Student: What is the target, and where does the binder sit on it?

Tutor: It is a bacterial Rieske domain-containing protein, possibly just one domain of it. The binder, a nanobody, covers a patch of strands and adjoining loops. A structure prediction model supplies every structure and outcome we discuss, and none is measured.

Student: The target sequence is: MTQYFQVAKTSDIPSGERKRIELNGERISIFNIDGEFFAIYDQCPHKKTAPLIRGTLNEVGVKCPNHGYRFDLKTGECDRGERFNTRVYPIKIVEGNILIGPASKCENQ

The starting nanobody, numbered sequentially rather than by an antibody scheme, is: QVQLVESGGGLAQAGGSLRLSCAASGRTSSTQATAWFRQPPGKEREFVAAGSSVSGRTYYADSVKGRFTISRDNAKNTVYLQMNSLKPEDTAVYYCAAGSNYGNVRAEFYDYWGQGTQVTVSS

Folding the sequences together gives this model.
Amino acid sequence: MTQYFQVAKTSDIPSGERKRIELNGERISIFNIDGEFFAIYDQCPHKKTAPLIRGTLNEVGVKCPNHGYRFDLKTGECDRGERFNTRVYPIKIVEGNILIGPASKCENQ
Amino acid sequence: QVQLVESGGGLAQAGGSLRLSCAASGRTSSTQATAWFRQPPGKEREFVAAGSSVSGRTYYADSVKGRFTISRDNAKNTVYLQMNSLKPEDTAVYYCAAGSNYGNVRAEFYDYWGQGTQVTVSS
């Protein structure tokens, strides 16, 4: 049984906007790109003090603010090597509510 | 509750074309994100294409980009996969999938799945 948690409303994050939330002790960055929502672990795997919530959007990806490592928001894959891949979280939208499920496994732990 | 039914699979020659269909019935509000996955013989299921009825964005695996096109007919609640320039490595069972949010590429993001349709491409 996959457990989803309600973390925000879609109205809290208009198109082009972002929001950091905390779930089960983890900080998660949520990005709205043209009405589609993406959730990624907030901490940059390369520079762990650099939050992805402060990153620059590049298509459906986010660049870490420190060294510009790009993470694909669909997969968590890093353009600088698989050892820097991070986790993404499934999102469901239910009546204007954003629900987040457990992260996809990432082999960089 | 959503039901997905694939059709259009079969045998094709290399360089040929096929069009797969995925008809959705039930609560269409749960099908805003639609995707195609495939499982080649003896291999794990892999992503092929996805589309969002919300943003209109489409996403393709690198191996099919430029050859396959995902499209949607909202009046028929049907999603299509036009497969051109087919190769023997496109041989697989093709699955239609649907979910409530956006065209992500991961299988775990989709709640509803069809039973699959076989595509075989001979050399």

How do they meet?

Tutor: The nanobody's CDR2 faces target Asp34 to Glu36, Val60 and Lys74. Its CDR3 runs across target Glu36 to Phe38 and Tyr89 to Ile93, also reaching Lys74 and Ser104. Each mutant is built on the running best and compared with it.

Student: Is F109K a gain-of-affinity substitution?

Tutor: No, predicted affinity falls sharply. Binder Phe109, in CDR3, rests on target Tyr89 and Pro90, and with lysine the model cannot place the nanobody reliably. A flexible, charged chain is probably a poor substitute for a ring on that nonpolar surface.

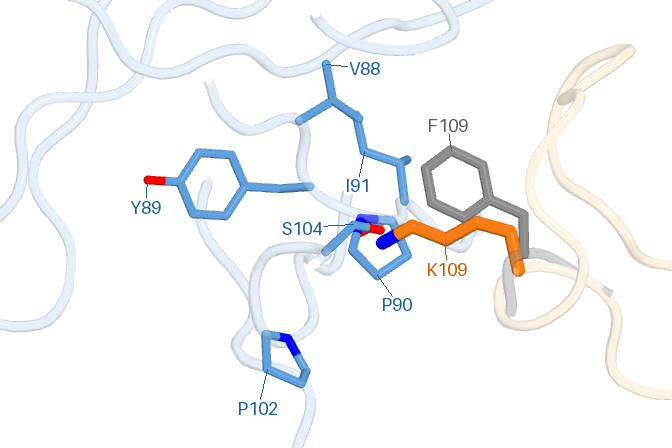
F109K overlaid on the earlier pose near target Tyr89 and Pro90, with the old side chain gray, the new one orange and target residues blue. These views use one predicted model apiece and draw its polar contacts as dashes; only those that persist from model to model count as bonds in the text.

Student: Briefly: Y102L+N104G and binding?

Tutor: The pair improves it in the prediction and becomes the running best. In CDR3, Tyr102 lay against target Glu36, Phe37 and Phe38; leucine keeps to Glu36 and hydrogen-bonds to it through its own backbone. Binder Asn104 leaned on target Lys74, which glycine only grazes. Elsewhere, binder Ser100 settles against target Ile93, while binder Ser55 loses its hydrogen bond to Glu36. Smaller residues may help the loop seat itself, but neither substitution can take the credit alone.

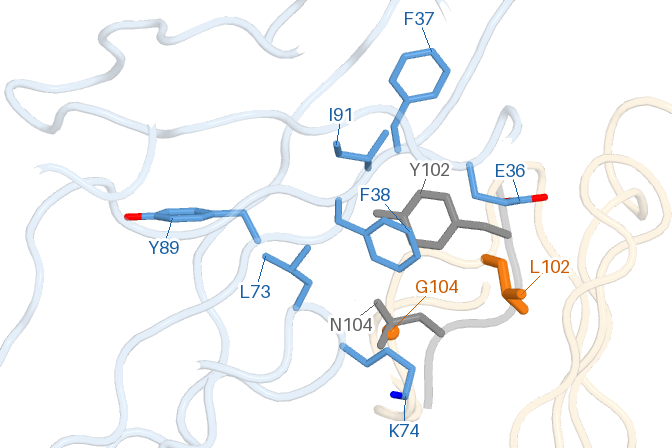
Y102L+N104G with target Glu36, Phe37, Phe38 and Lys74.

Student: Is binding preserved, improved, or reduced following N101S?

Tutor: Greatly reduced, the model predicts. Asn101 in CDR3 hydrogen-bonds to the backbone of target Phe37 and nestles against that residue, Ile91 and Ile93. The serine mutant has no dependable pose, perhaps because serine is too short to do both jobs.

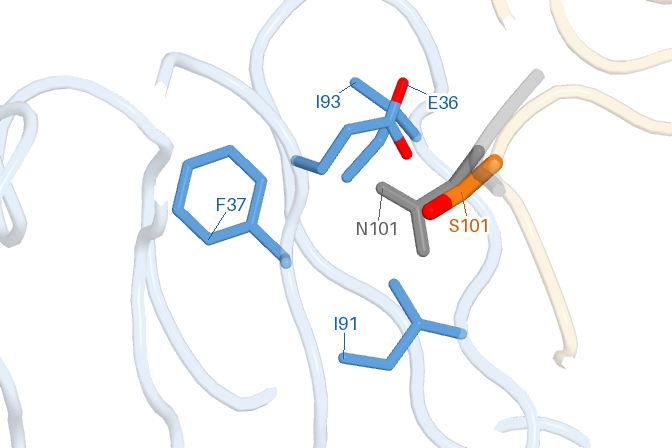
N101S beside target Phe37, Ile91 and Ile93.

Student: Does R106Y gain affinity?

Tutor: Yes, predicted affinity improves, and this is now the running best. Arg106 in CDR3 hydrogen-bonded to the backbone of target Thr75 and touched target Ser104 and Cys106. Tyrosine keeps that bond and lies against target Thr75, Val88 and Ser104. Its ring plausibly covers the nonpolar valine while still offering a polar tip.

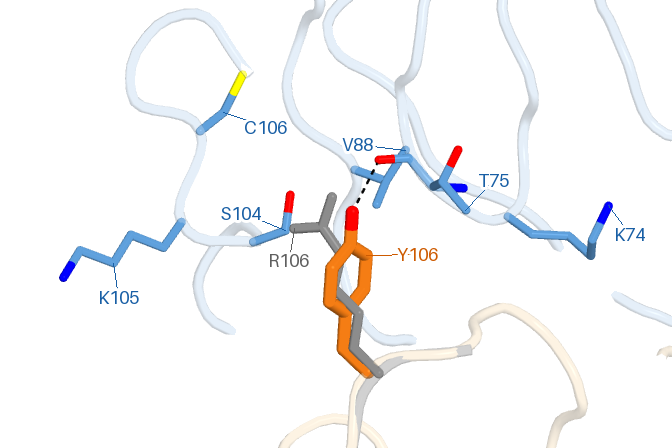
R106Y among target Thr75, Val88, Ser104 and Cys106.

Student: Briefly: S53W and binding?

Tutor: Essentially no predicted effect, so Ser53 stays. Neither residue at this CDR2 position keeps in contact with the target, so the added bulk apparently has nothing to grip. In CDR3, Leu102 picks up target Phe38 and Lys74, while Val105 slips off Lys74.

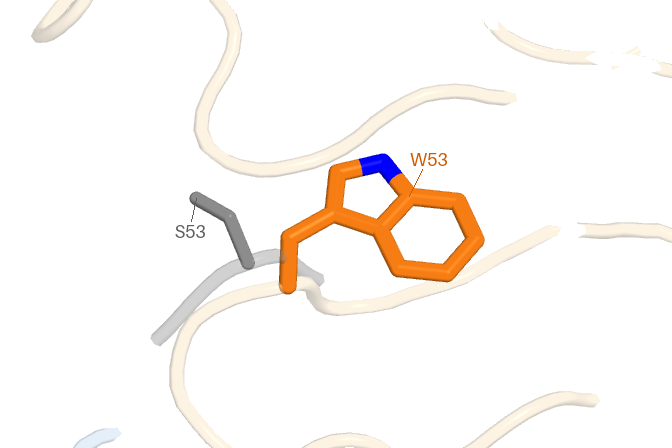
S53W, with no target residue near enough to draw.

Student: What happens to binding following F109Y?

Tutor: It is predicted to weaken, and we keep phenylalanine. By now binder Phe109 contacts target Val88, Tyr89, Pro90 and Ser104. Tyrosine adds a hydrogen bond to the Tyr89 backbone but gives up Val88 and Ser104. Binder Glu108 also gains a backbone hydrogen bond to target Tyr4. The new bonds seem not to repay the lost packing.

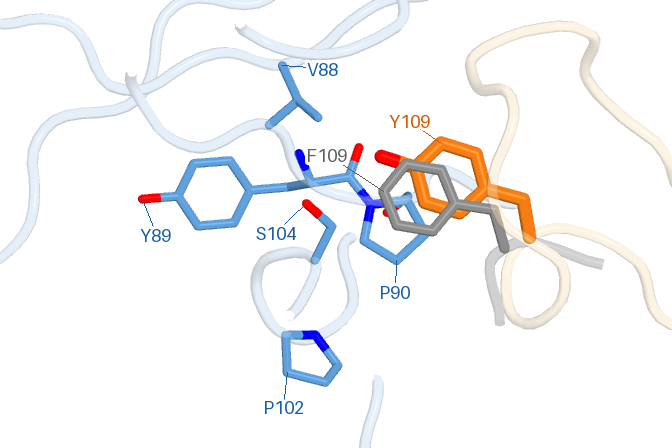
F109Y against target Val88, Tyr89, Pro90 and Ser104.

Student: Is N101F a gain-of-affinity substitution?

Tutor: No, computed affinity drops steeply, and no convincing pose emerges. Binder Asn101 bonds to the target's Phe37 backbone beside Ile91. Phenylalanine might seem suited to such nonpolar neighbours, but its side chain cannot hydrogen-bond and may be too big.

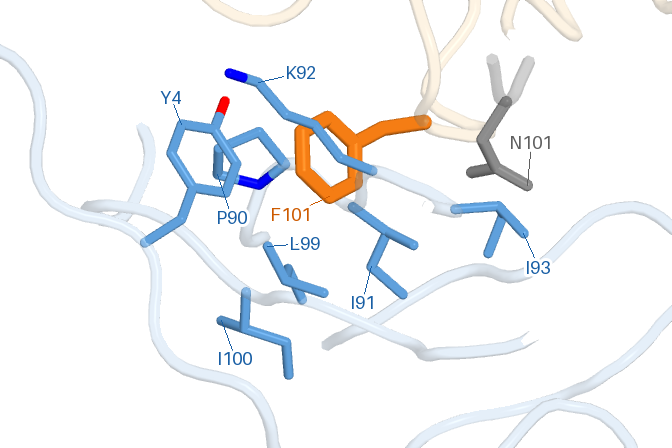
N101F overlaid on the earlier pose near target Ile91, Lys92 and Ile93.

Student: Briefly: D111S and binding?

Tutor: It severely impairs predicted binding. Asp111, late in CDR3, lies against target Lys92 and forms a salt bridge with it. Serine leaves the pose uncertain, which suggests that a neutral hydroxyl cannot replace the negative charge.

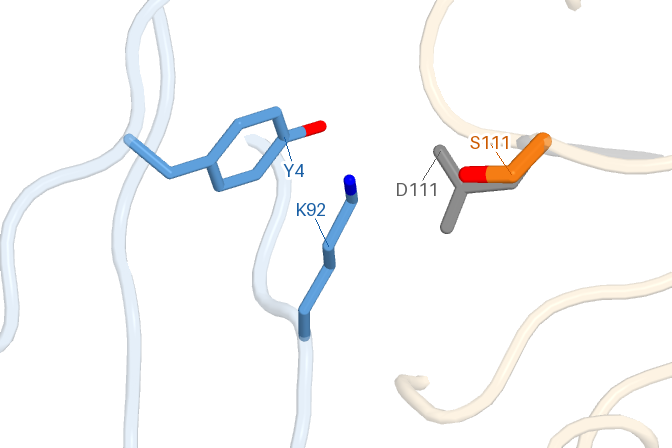
D111S overlaid on the earlier pose with target Tyr4 and Lys92.

Student: Is binding preserved, improved, or reduced following R57Q?

Tutor: Much reduced, by prediction. Arg57 in CDR2 forms salt bridges with target Asp34 and Glu59 and rests on Val60. With glutamine the model finds no trustworthy placement. This acidic corner of the target appears to need a positive partner.

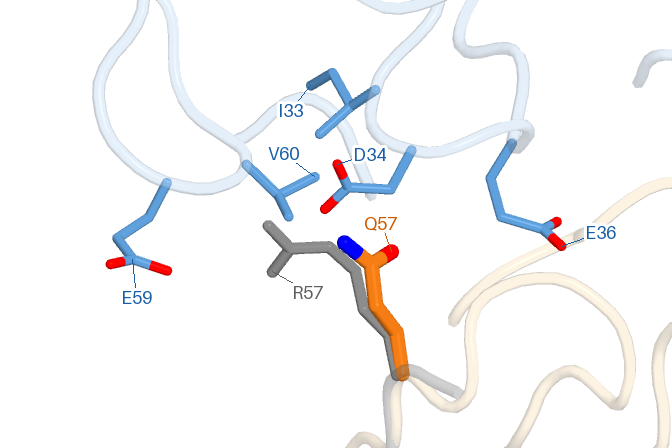
R57Q overlaid on the earlier pose near target Asp34, Glu59 and Val60.

Student: Does Y110F raise affinity?

Tutor: Yes, the modelled affinity improves, making this the running best. Neither tyrosine nor phenylalanine at this CDR3 position touches the target consistently, so the contacts don't explain it. Removing the hydroxyl might influence the loop's shape, but that is conjecture.

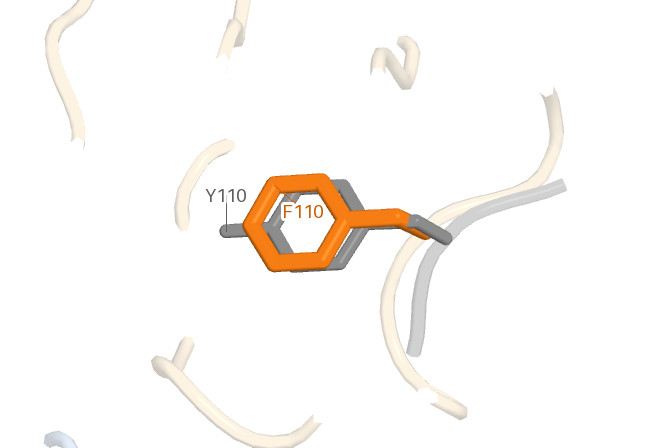
Y110F, with no target residue within drawing range.

Student: Briefly: Y59T and binding?

Tutor: Little predicted effect, and it isn't kept. Tyr59, on the CDR2 side, touches target Val60 and Lys74, whereas threonine reaches only Lys74. Its contact with Val60 looks dispensable.

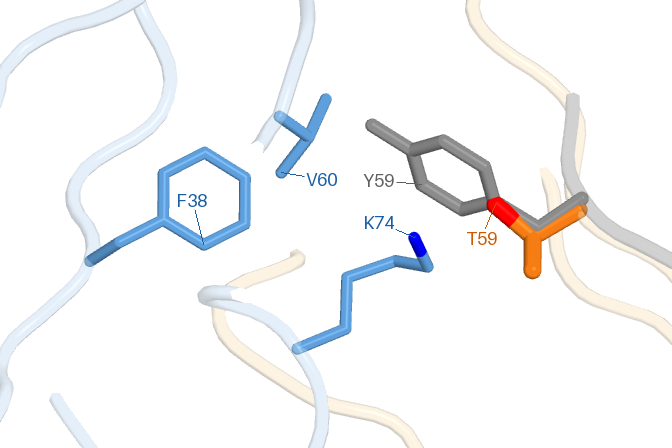
Y59T facing target Phe38, Val60 and Lys74.

Student: And following N101Y, is binding preserved, improved, or reduced?

Tutor: Heavily reduced in the prediction. Tyrosine retains the asparagine's contacts with target Phe37, Ile91 and Ile93, and hydrogen-bonds to the backbone of Gly35 and Glu36 as well as Phe37. However, binder Ser52, Val54 and Ser55 lose their packing on target Glu36, Gly35 and Asp34, respectively. The ring may fit only by displacing CDR2. With serine and phenylalanine also faring badly, the position seems to need asparagine's size and polarity together.

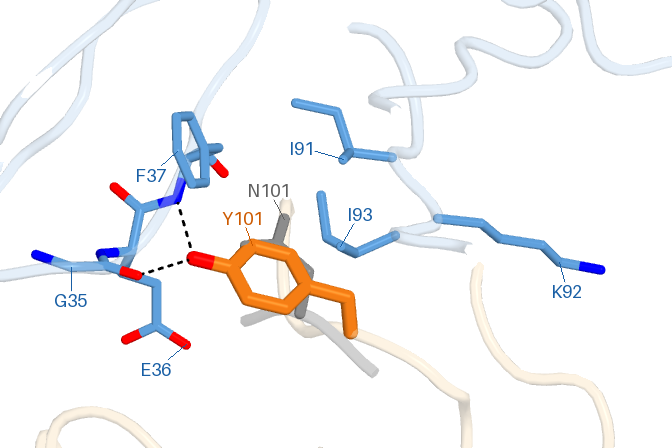
N101Y with target Gly35, Glu36, Phe37, Ile91 and Ile93.

Student: Is G103P a gain-of-affinity substitution?

Tutor: No, it brings a large predicted loss. Gly103 in CDR3 just brushes target Phe37, Phe38 and Leu73. Proline contacts target Pro90 instead, and binder Val105 loses its backbone-to-backbone hydrogen bond with target Lys74. The loop may depend on glycine's small size or backbone freedom.

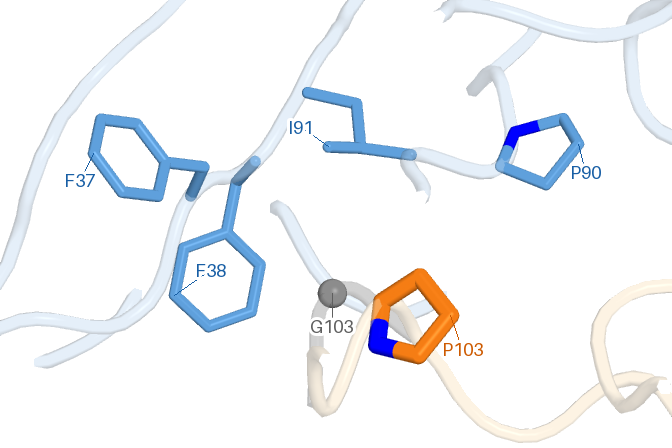
G103P near target Phe37, Phe38 and Pro90.

Student: Briefly: S55R+Y106Q and binding?

Tutor: The pair is predicted to impair it and is dropped. Ser55 in CDR2 touched target Asp34 and Glu36; arginine forms a salt bridge with Asp34 but leaves Glu36. Binder Gln106 bonds to the backbone of target Lys74 rather than Thr75, and lacks the tyrosine's packing on Thr75, Val88 and Ser104. Binder Val105 again loses its backbone bond to Lys74. Losing the ring is a plausible cause, though the two effects can't be separated.

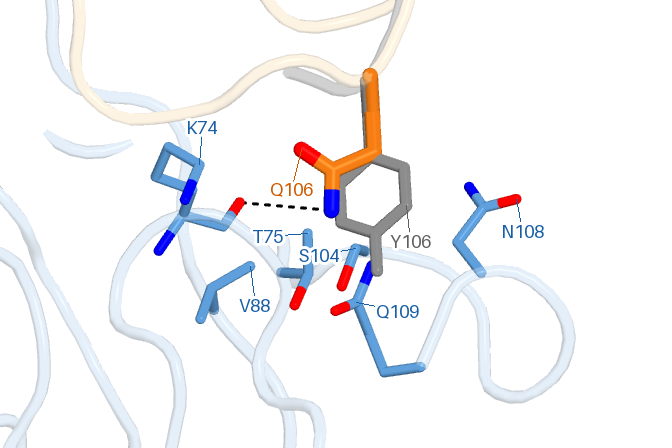
Y106Q with target Lys74, Thr75, Val88 and Ser104.

Student: How does binding fare following G103W?

Tutor: It is predicted to fall a long way. Where glycine hardly met the target, tryptophan presses on its Phe38 and Lys74. Binder Val54 and Arg57 gain contacts with target Glu36, but binder Ser52, Ser55 and Ser100 lose their packing on Glu36, Asp34 and Ile93, respectively. The bulk seems to shift both loops.

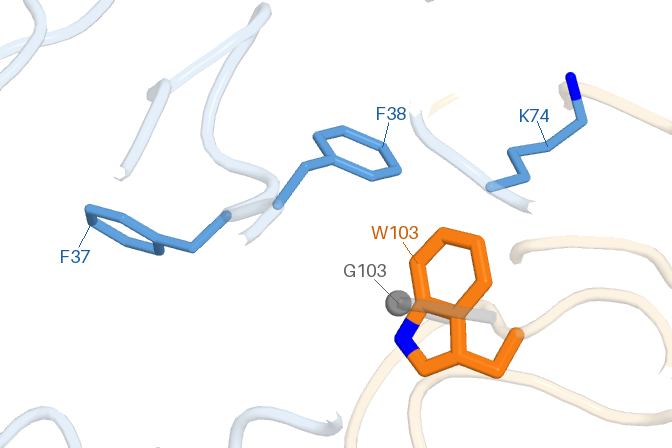
G103W beside target Phe37, Phe38 and Lys74, with the old binder overlaid on the new pose.

Student: Does L102K+F109I gain affinity?

Tutor: No, predicted affinity is far lower, with no reliable pose. Binder Leu102 sat against target Glu36, and Phe109 against target Val88, Tyr89, Pro90 and Ser104. Lysine could in principle pair with the glutamate, and isoleucine is still nonpolar, though it lacks a flat ring. The result fits the earlier sensitivity of binder position 109, but either substitution could be responsible.

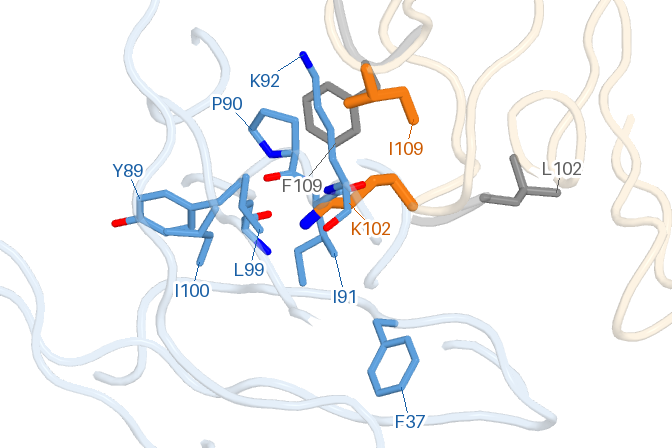
L102K+F109I overlaid on the earlier pose near target Phe37, Tyr89, Pro90 and Ile91.

Student: Briefly: G103L and binding?

Tutor: It strongly impairs it, according to the model. Leucine trades glycine's glancing contacts for no lasting ones. Binder Val105 gains target Thr75, but Ser52, Ser55 and Ser100 lose the same packing as with tryptophan. Three different replacements now suggest that this spot accommodates side chains poorly.

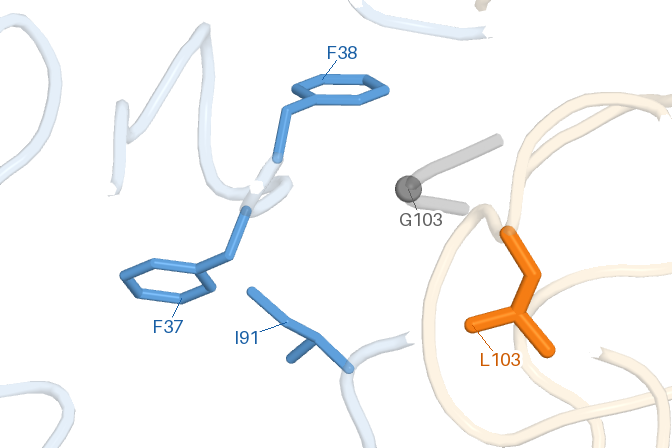
G103L near target Phe37, Phe38 and Ile91.

Student: Is binding preserved, improved, or reduced following Y59W?

Tutor: Roughly preserved in the prediction, so tyrosine stays. Tryptophan adds target Phe38 to the existing Val60 and Lys74 contacts, and binder Arg57 gains a salt bridge with target Glu36. Meanwhile, binder Ser52 and Ser55 lose their packing on the target. As with threonine, side-chain size here seems to matter little.

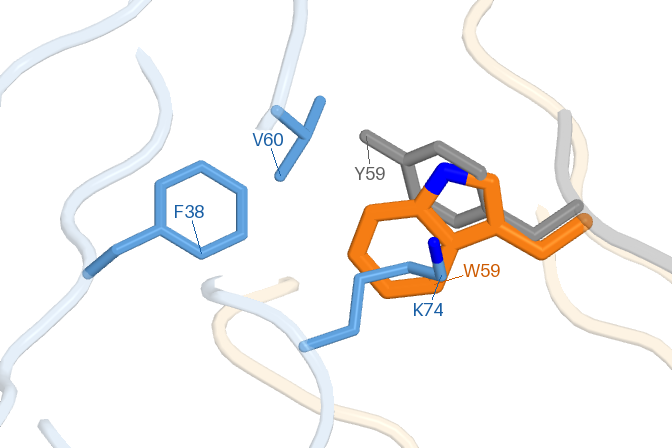
Y59W against target Phe38, Val60 and Lys74.

Student: Is S55G a gain-of-affinity substitution?

Tutor: No, predicted affinity is about unchanged, and serine is retained. Binder Ser55 lies against target Asp34 and Glu36, which glycine merely skims, so that side chain probably contributes little.

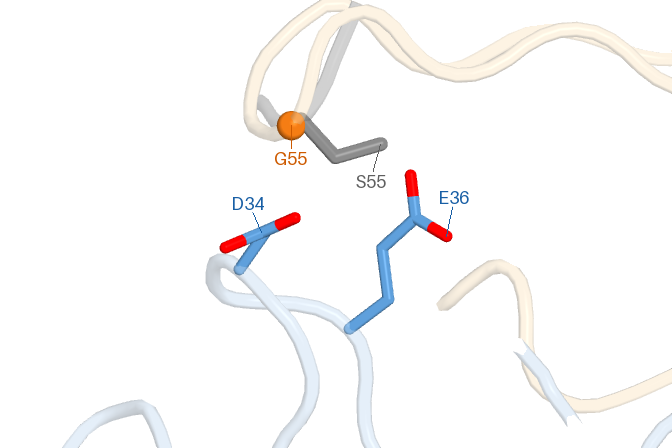
S55G beside target Asp34 and Glu36.

Student: Which design is best overall?

Tutor: The one carrying Y102L+N104G+R106Y+Y110F, all in CDR3. It is predicted to bind far better than the starting nanobody, with a confidently modelled interface. Its sequence is: QVQLVESGGGLAQAGGSLRLSCAASGRTSSTQATAWFRQPPGKEREFVAAGSSVSGRTYYADSVKGRFTISRDNAKNTVYLQMNSLKPEDTAVYYCAAGSNLGGVYAEFFDYWGQGTQVTVSS

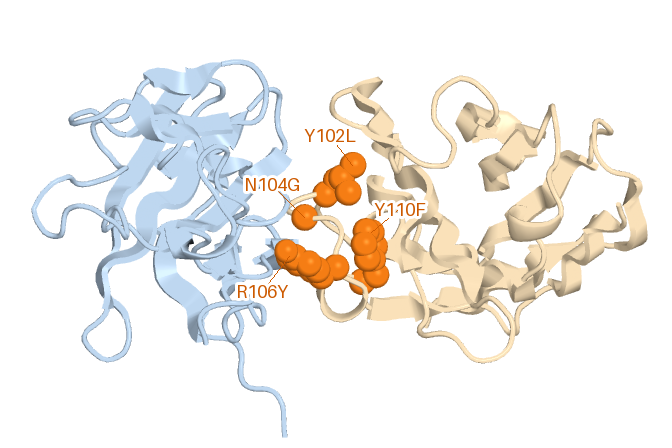
The final complex, with the target pale blue, the binder pale orange and side chains that differ from the start as orange spheres.

Student: So what does this target want from a binder?

Tutor: The predictions favor two charge pairings: binder Arg57 with target Asp34 and Glu59, and binder Asp111 with target Lys92. They favor a compact amide, binder Asn101, bonded to the target's Phe37 backbone beside Ile91 and Ile93. They also favor two rings around target Val88: binder Phe109, reaching Tyr89 and Pro90, and binder Tyr106, which also bonds to the Thr75 backbone.

Within CDR3, they prefer glycine at 103, the combination of Leu102 and Gly104, and phenylalanine at 110, although that residue makes no lasting target contact. Binder positions 53, 55 and 59 tolerate the single substitutions tried without benefiting.

Avoid neutralizing either charged anchor, shrinking or enlarging Asn101, replacing Gly103, or putting a charge or hydroxyl at binder position 109. In these predictions, a new contact is often a poor bargain when existing ones are lost with it.